The target is glutathione transferase from Alternaria.

Target sequence: MGLVIHHLQRSQSERIVWLCEELGIDYELKIYQRECGSLGAPSNLKAIHPTGTTPVIHDGEITISESGAIMDYILGRYGNGALTAPSNASNFSDYVFWYHWGIATFQSTTMTLIYVRKAGVEETHPVLQALNQKITDALEMMDRRLIQCPWLAGDEFTAADVYAVFIVTTMRLFTPFPLSGYSGIKRWLKSIGQRPAYERMIEKAEQGENRGQVPVFCDEAPRPMISY

Starting minibinder sequence: GDRKALKELIAEANAFANSGESSVLHKILLEHLFKVIKKIEDAIDGKSGLSDKERKKEIKRLIKRGQQVVKTMREAQNEPLQ

The two are predicted to dock like this:
């Protein structure tokens, strides 16, 4: 029994497929479609782990959820040091920061905004204004970093990049924002889009009409997938 | 009718308040739900300043909004969209 990735179309589980393609490791890919009305995960996917979320993987008898946990597991078990910064590297603190910051700060903000909007909170409400400002601040910080460095952790492409790309691409289908004016991010995404492993991930992970919706590299805020 | 729907929204709001959940999202949504409930109460009590026709429409709109907040709070717990 080998590595099995349970992938929900147009979701953060794309990171895990991409990580495996970058590492060149074997895996089985199981693809799940979103529920037609809710756009949520189908019940058979949610049942795989008590969290009920994606990503989720099997590796033999092991079942593990959470993007960061899964990425650390795969990098540690199969990566042989690839795509990481060792503890004695000069960029170790940058790698650790950028590996964690996206999901802990940026993605959590975009997720909060989804549900606040779904609940009917008006765009003029101070909480929405504060959440949108946090998104702008995050984009500016990330852009400044990517003007200074080719990759988030510095001179080398790492798992920090693998973790972050979803947040400024596919996530925009849920929480739209523009990329106009962020030349560092746009140059970085162009580099990402030219990676053969990223191209293979898109081809393997997204089917039918979904192929036309990703990668979400457009300058303008895309039309949201979710109705409010 | 409308008083029954309001009573149900109040019961849901109290259940969420007593759940022990402390996330930022939960707090934001719960505060919003209580504000919607207050607006429904004001409209029923005639404190809105609206005509009778406008008031009836506003009550129905606000009840739907409260119900959407409850649905969203449950979705956030059970079906993350990411």
């Amino acid at each position: 029994m080998g590595l099995v990735i349970h992938h929900l179309q147009r979701s953060q589980s794309e990171r895990i497929v991409w990580l495996c393609e970058e590492l060149g490791i074997d895996y089985e890919l199981k693809i799940y479609q979103r529920e037609c009305g809710s756009l949520g995960a189908p019940s058979n996917l949610k049942a795989i782990h008590p969290t009920g979320t994606t990503p989720v993987i099997h590796d033999g008898e092991i079942t593990i959820s959470e993007s960061g946990a899964i990425m650390d597991y795969i990098l540690g078990r199969y990566g042989n040091g690839a795509l990481t910064a060792p503890s004695n590297a000069s960029n170790f603190s940058d790698y650790v920061f950028w590996y964690h910051w996206g999901i802990a700060t940026f993605q959590s903000t975009t997720m909060t905004l989804i549900y606040v909007r779904k609940a009917g909170v008006e765009e003029t409400h101070p909480v929405l204004q504060a959440l949108n400002q946090k998104i702008t601040d995050a984009l500016e910080m990330m852009d400044r970093r990517l003007i200074q460095c080719p990759w988030l952790a510095g001179d080398e492409f790492t798992a920090a990049d693998v973790y972050a790309v979803f947040i400024v691409t596919t996530m925009r289908l849920f929480t739209p924002f523009p990329l106009s004016g962020y030349s560092g991010i746009k140059r970085w995404l162009k580099s990402i889009g030219q990676r053969p492993a990223y191209e293979r991930m898109i081809e393997k992970a997204e089917q039918g009409e979904n192929r036309g919706q990703v990668p979400v590299f457009c300058d303008e805020a895309p039309r949201p997938m979710i109705s409010y | 009718g409308d008083r029954k729907a309001l009573k149900e929204l109040i019961a849901e709001a109290n259940a969420f308040a007593n759940s022990g959940e402390s996330s930022v999202l939960h707090k934001i949504l719960l505060e919003h739900l209580f504000k919607v409930i207050k607006k429904i109460e004001d409209a029923i009590d005639g404190k809105s300043g609206l005509s009778d026709k406008e008031r009836k429409k506003e009550i129905k709109r606000l009840i739907k909004r409260g119900q959407q907040v409850v649905k969203t709070m449950r979705e956030a717990q059970n079906e993350p969209l990411q």

Every structure and every change in binding described here is a computed prediction, with no measurement behind it.

## Mutant 1: S48T

Q: What is S48T in the binder likely to do to binding?

A: Likely nothing. Position 48 lies in a binder loop, where neither serine nor the slightly bulkier threonine keeps in touch with the target. Elsewhere, binder Q82 gains a contact with target Q107, to no evident benefit. The starting design stays.

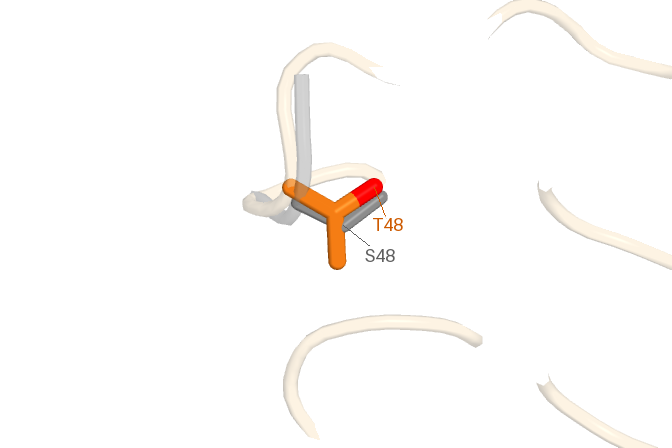
S48T, with the old binder laid onto the new pose, the old side chain gray and the new one orange, and no target residue (blue in other close-ups) near enough to draw. The close-ups each come from a single predicted structure, whose polar contacts are dashed; the text goes by what most predictions agree on, which may be fewer bonds.

## Mutant 2: Q82F

Q: Tell me what Q82F does to predicted affinity for the target.

A: Raises it. Q82 ends the binder's tail, where it rests against target M111 and forms a backbone-to-backbone hydrogen bond with Q12. F82 hydrogen-bonds through its backbone to target Q12 and T54, and nestles against Q12, M111, I114, M171 and F174.

This largely hydrophobic pocket probably suits an aromatic ring better than a polar amide, enough to outweigh binder L81 losing its own contact with F174. Q82F is carried forward.

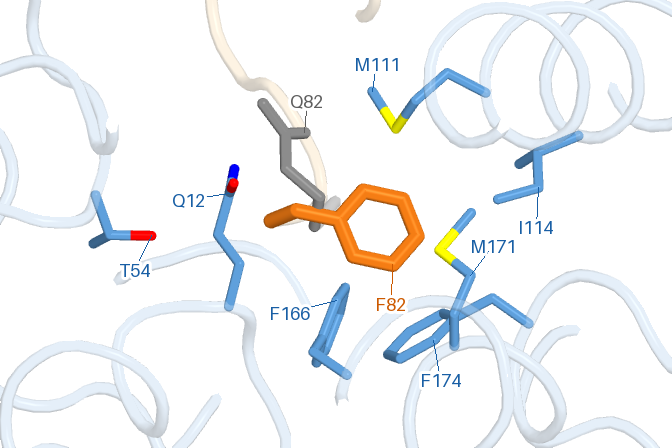
Q82F among target Q12, T54, M111, I114, F166, M171 and F174.

## Mutant 3: T72Y

Q: Should T72Y be considered a gain-of-binding mutant?

A: No, it is predicted to lose binding by a wide margin. T72, in the binder's third helix, sits against target Y115, K118 and A119 and hydrogen-bonds to the K118 backbone. With tyrosine, the binder cannot be placed reliably, so its new contacts are unknown. A plausible reading is that the large ring overfills a space suited to threonine. T72 stays.

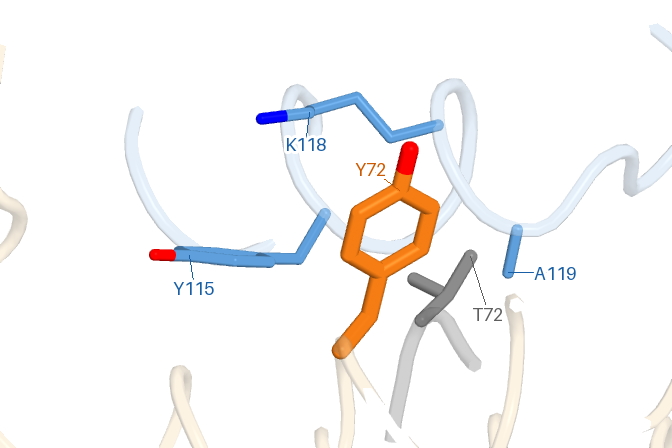
T72Y with target Y115, K118 and A119.

## Mutant 4: L29R

Q: True or false: the L29R mutant would outperform the best design so far in binding the target.

A: False, it is predicted to underperform badly. L29, in the binder's second helix, makes a hydrophobic contact with target V116. The arginine mutant yields no trustworthy model of the complex. Pushing a long, charged side chain against this nonpolar surface probably carries a cost in both crowding and lost hydration. L29 stays.

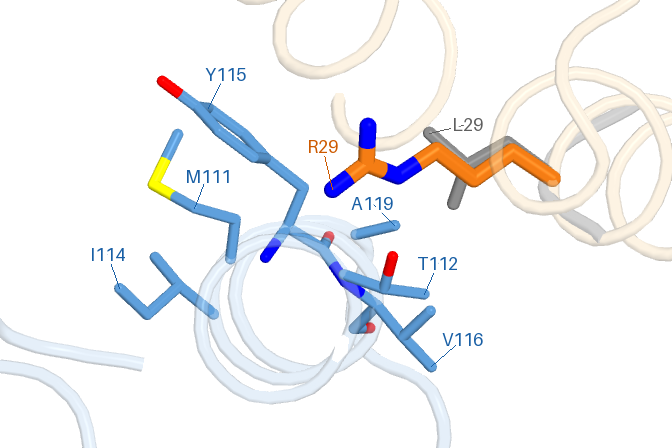
L29R laid onto the earlier design's pose, with target M111, T112, I114, Y115, V116 and A119.

## Mutant 5: H32Y

Q: Would H32Y help or hurt the interaction with the target?

A: Help, and greatly, according to the prediction. H32, in the binder's second helix, leans on target V121. Tyrosine keeps that contact, extends to target H125 and forms a hydrogen bond with E122. Its longer reach and terminal hydroxyl seem well matched to a target loop that offers both nonpolar surface and polar partners.

The gain comes even though binder V69 parts from target A119 and binder F82 loses its backbone hydrogen bond to target Q12. H32Y is carried forward alongside Q82F.

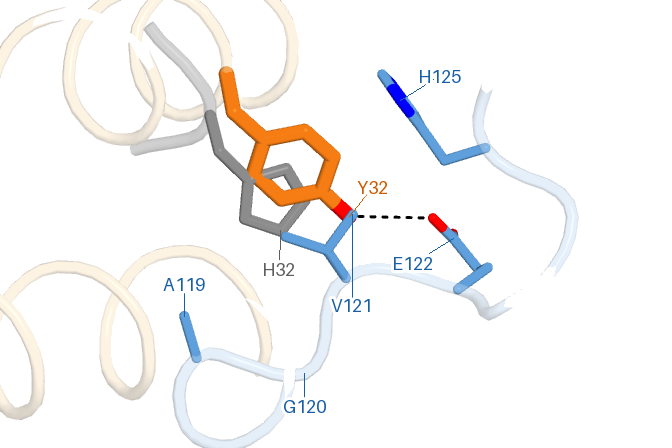
H32Y with target A119, G120, V121, E122 and H125.

## Mutant 6: Y32L

Q: What is Y32L likely to do to binding?

A: Likely diminish it. Leucine still meets target V121, but it loses the contact with H125 and has no hydroxyl to offer E122. Binder R65 also loses its packing and hydrogen bond with target G120, and its salt bridge to E122. Hydrophobic contact with V121 thus appears to be only part of what tyrosine supplies, and the ring may also help position R65. Y32 stays.

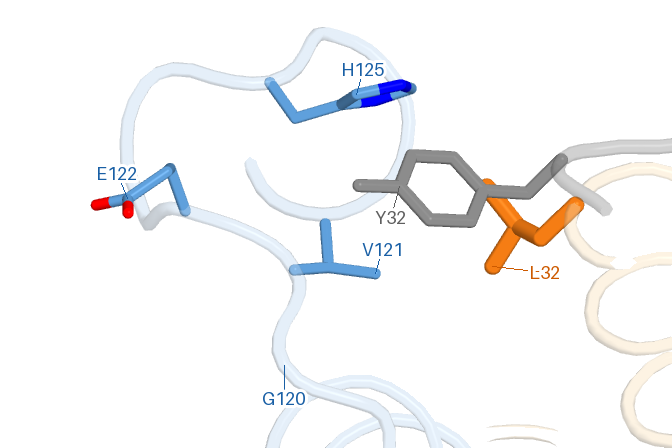
Y32L with target G120, V121, E122 and H125.

## Mutant 7: Q68L

Q: Tell me what Q68L does to modelled affinity for the target.

A: Leaves it about unchanged. Q68, in the binder's third helix, hydrogen-bonds to the backbone of target K118 and lies against A119. Leucine retains only the A119 contact. Either the hydrogen bond is worth little, or nonpolar packing makes up for its loss. Q68 stays.

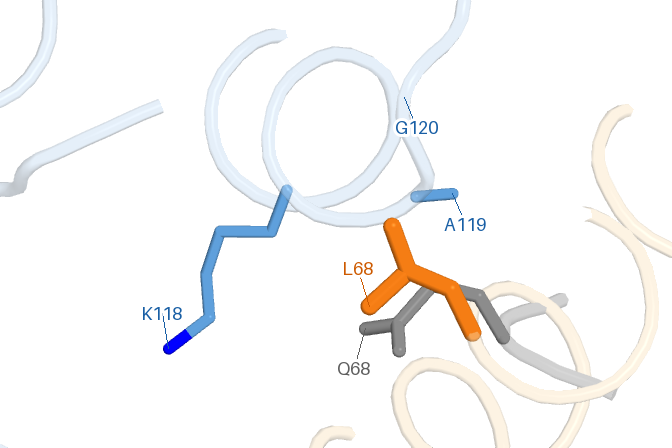
Q68L with target K118, A119 and G120.

## Mutant 8: Y32I

Q: Should Y32I be considered a gain-of-binding mutant?

A: No, it is expected to lose binding. Isoleucine only grazes target V121 and gives up tyrosine's contacts with E122 and H125, while binder R65 stops resting against target G120. Like leucine, it probably lacks the reach and the polar tip to engage this loop fully. Y32 stays.

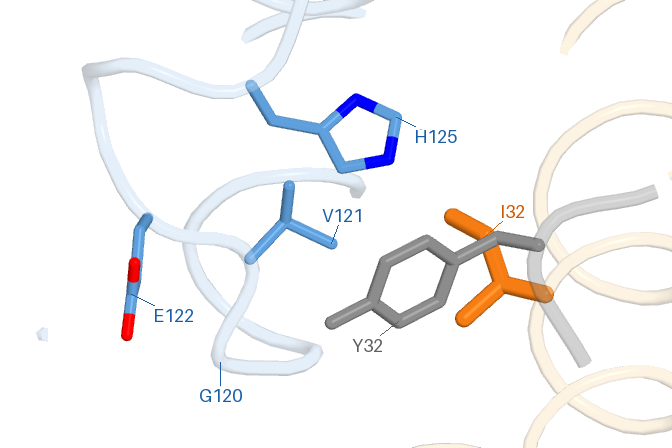
Y32I with target G120, V121, E122 and H125.

## Mutant 9: I28Q

Q: True or false: the I28Q mutant would outperform the best design so far in binding the target.

A: False, its computed binding is far poorer. I28, in the binder's second helix, presses against target V127. The glutamine mutant has no dependable bound arrangement from which to read contacts. The likely difficulty is that its amide would have to shed water beside a valine side chain that offers no hydrogen bond in return. I28 stays.

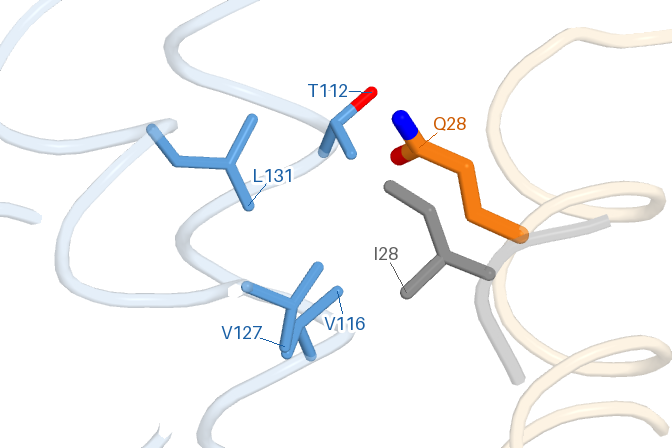
I28Q with target T112, V116, V127 and L131.

## Mutant 10: E79D

Q: Would E79D help or hurt the interaction with the target?

A: Neither, really, in the prediction. E79, in the binder's tail, forms a salt bridge with target K46, and aspartate preserves it. The tail and the flexible lysine can presumably accommodate the shorter acid. E79 stays.

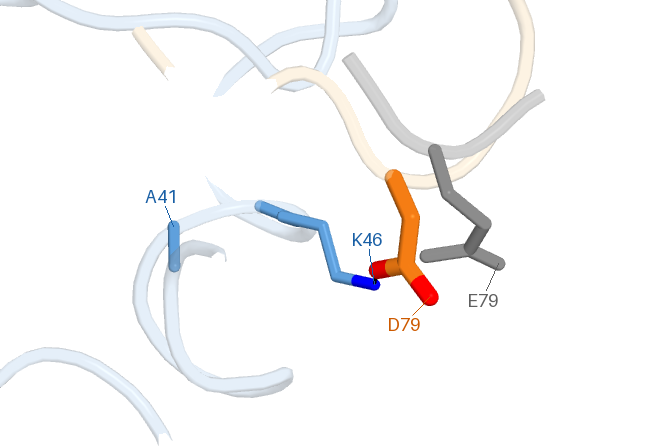
E79D with target A41 and K46.

## Mutant 11: K35E

Q: What is K35E likely to do to binding?

A: Likely enhance it. K35 sits in the binder's second helix, about a turn beyond Y32, and makes no lasting contact with the target. Glutamate forms a hydrogen bond with target H125, the same histidine that Y32 touches. A carboxylate is a good acceptor for a histidine ring's NH, which probably explains the gain. K35E is carried forward with Q82F and H32Y.

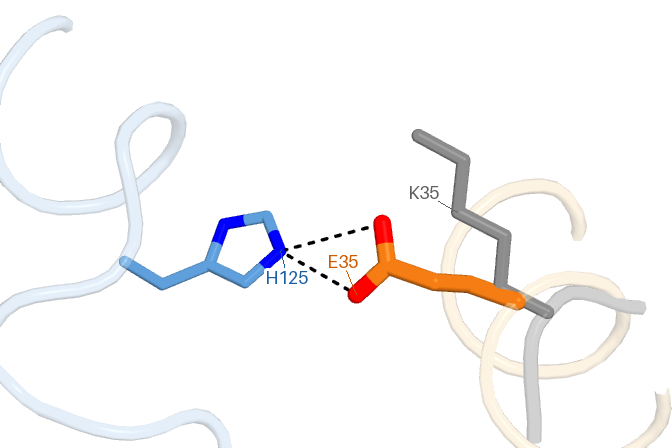
K35E with target H125.

## Mutant 12: N78D

Q: Tell me what N78D does to computed affinity for the target.

A: Leaves it essentially unchanged. N78, at the end of the binder's third helix, only brushes target K46, and aspartate does the same. The added negative charge produces no salt bridge, which suggests that merely being near a lysine is not enough. N78 stays.

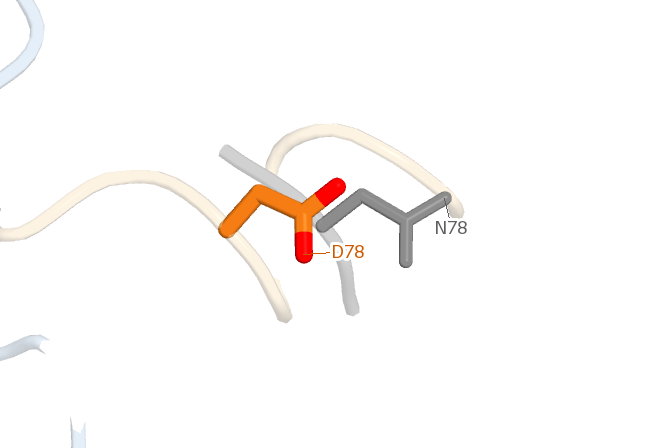
N78D, with no target residue close enough to be drawn.

## Mutant 13: S51P

Q: Should S51P be considered a gain-of-binding mutant?

A: No, its predicted effect is neutral. This binder loop position has no persistent contact with the target as either serine or proline. Proline restricts the backbone, but any stiffening here seems not to matter at the interface. S51 stays.

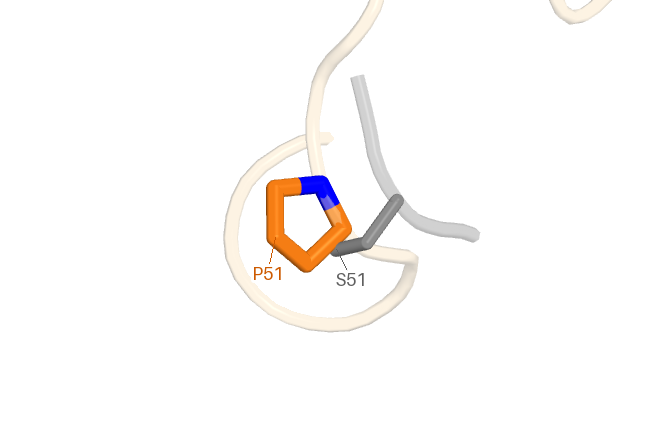
S51P, with no target residue near enough to show.

## Mutant 14: K7A

Q: True or false: the K7A mutant would outperform the best design so far in binding the target.

A: False, the two are predicted to tie. Position 7 is in the binder's first helix and does not steadily engage the target before or after the replacement. Alanine suits a helix, and removing the lysine sacrifices no interface contact. K7 stays.

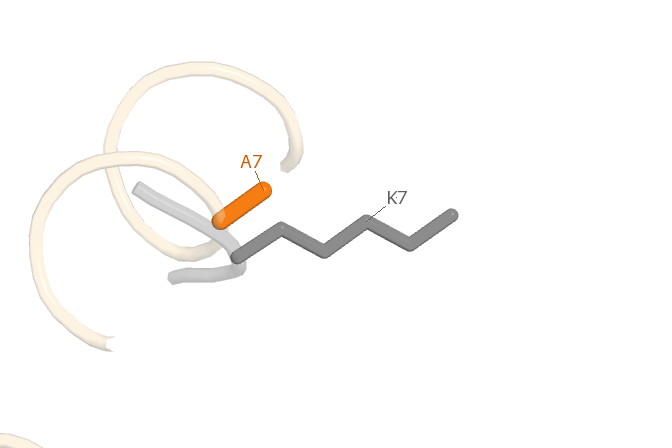
K7A, with no target residue within drawing distance.

## Mutant 15: R65K

Q: Would R65K help or hurt the interaction with the target?

A: Neither, really, as modelled. R65, in the binder's third helix, lies against target G120, hydrogen-bonds to its backbone and forms a salt bridge with E122. Lysine keeps only the hydrogen bond, so arginine's other contacts appear to add little. R65 stays.

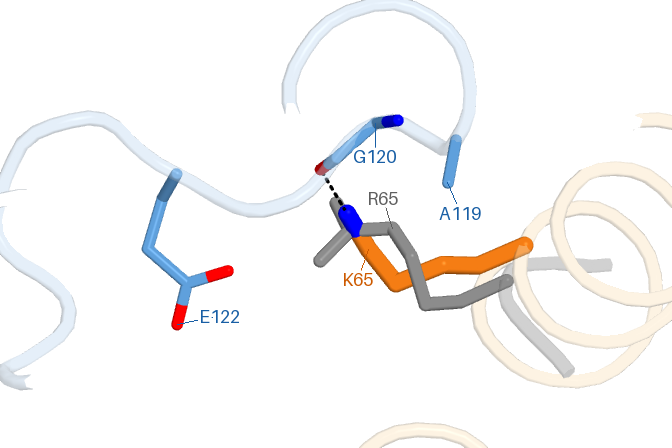
R65K with target A119, G120 and E122.

## The resulting design

The best design overall combines Q82F, H32Y and K35E. It is predicted to bind far better than the starting design, and its interface is modelled with confidence.

Final sequence: GDRKALKELIAEANAFANSGESSVLHKILLEYLFEVIKKIEDAIDGKSGLSDKERKKEIKRLIKRGQQVVKTMREAQNEPLF

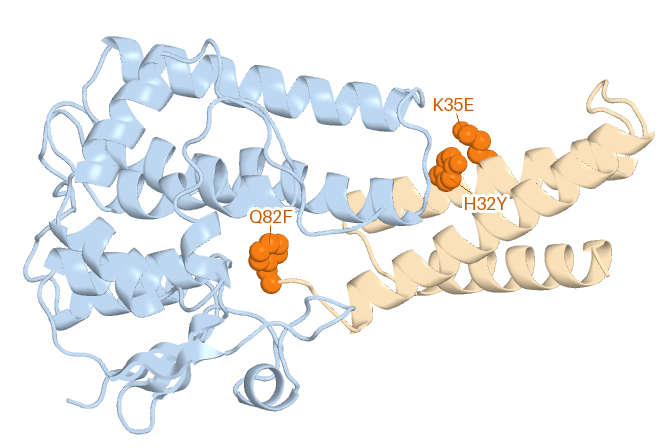
The whole final complex, with the target pale blue, the binder pale orange and the side chains that differ from the start as orange spheres.

## What this target wants from a binder

The predictions favor a hydrophobic face on the binder's second helix, with L25 against target T112 and Y115, I28 against V127 and L29 against V116, although L25 itself is untested. Further along, they favor tyrosine at 32 to span target V121, E122 and H125, and glutamate at 35 to hydrogen-bond with H125.

On the third helix, they favor a compact residue such as threonine at 72, close against target Y115, K118 and A119. In the tail, they favor phenylalanine at 82, which in the final model sits among target S11, Q12, M111, F166, M171 and F174. Either acid at 79 can pair with target K46. The replacements tried at binder positions 7, 48, 51, 65, 68 and 78 make little predicted difference.

The predictions weigh most heavily against a bulky ring at 72, a polar amide at 28 and a long, charged side chain at 29. They also discourage trading the tyrosine at 32 for a shorter aliphatic residue.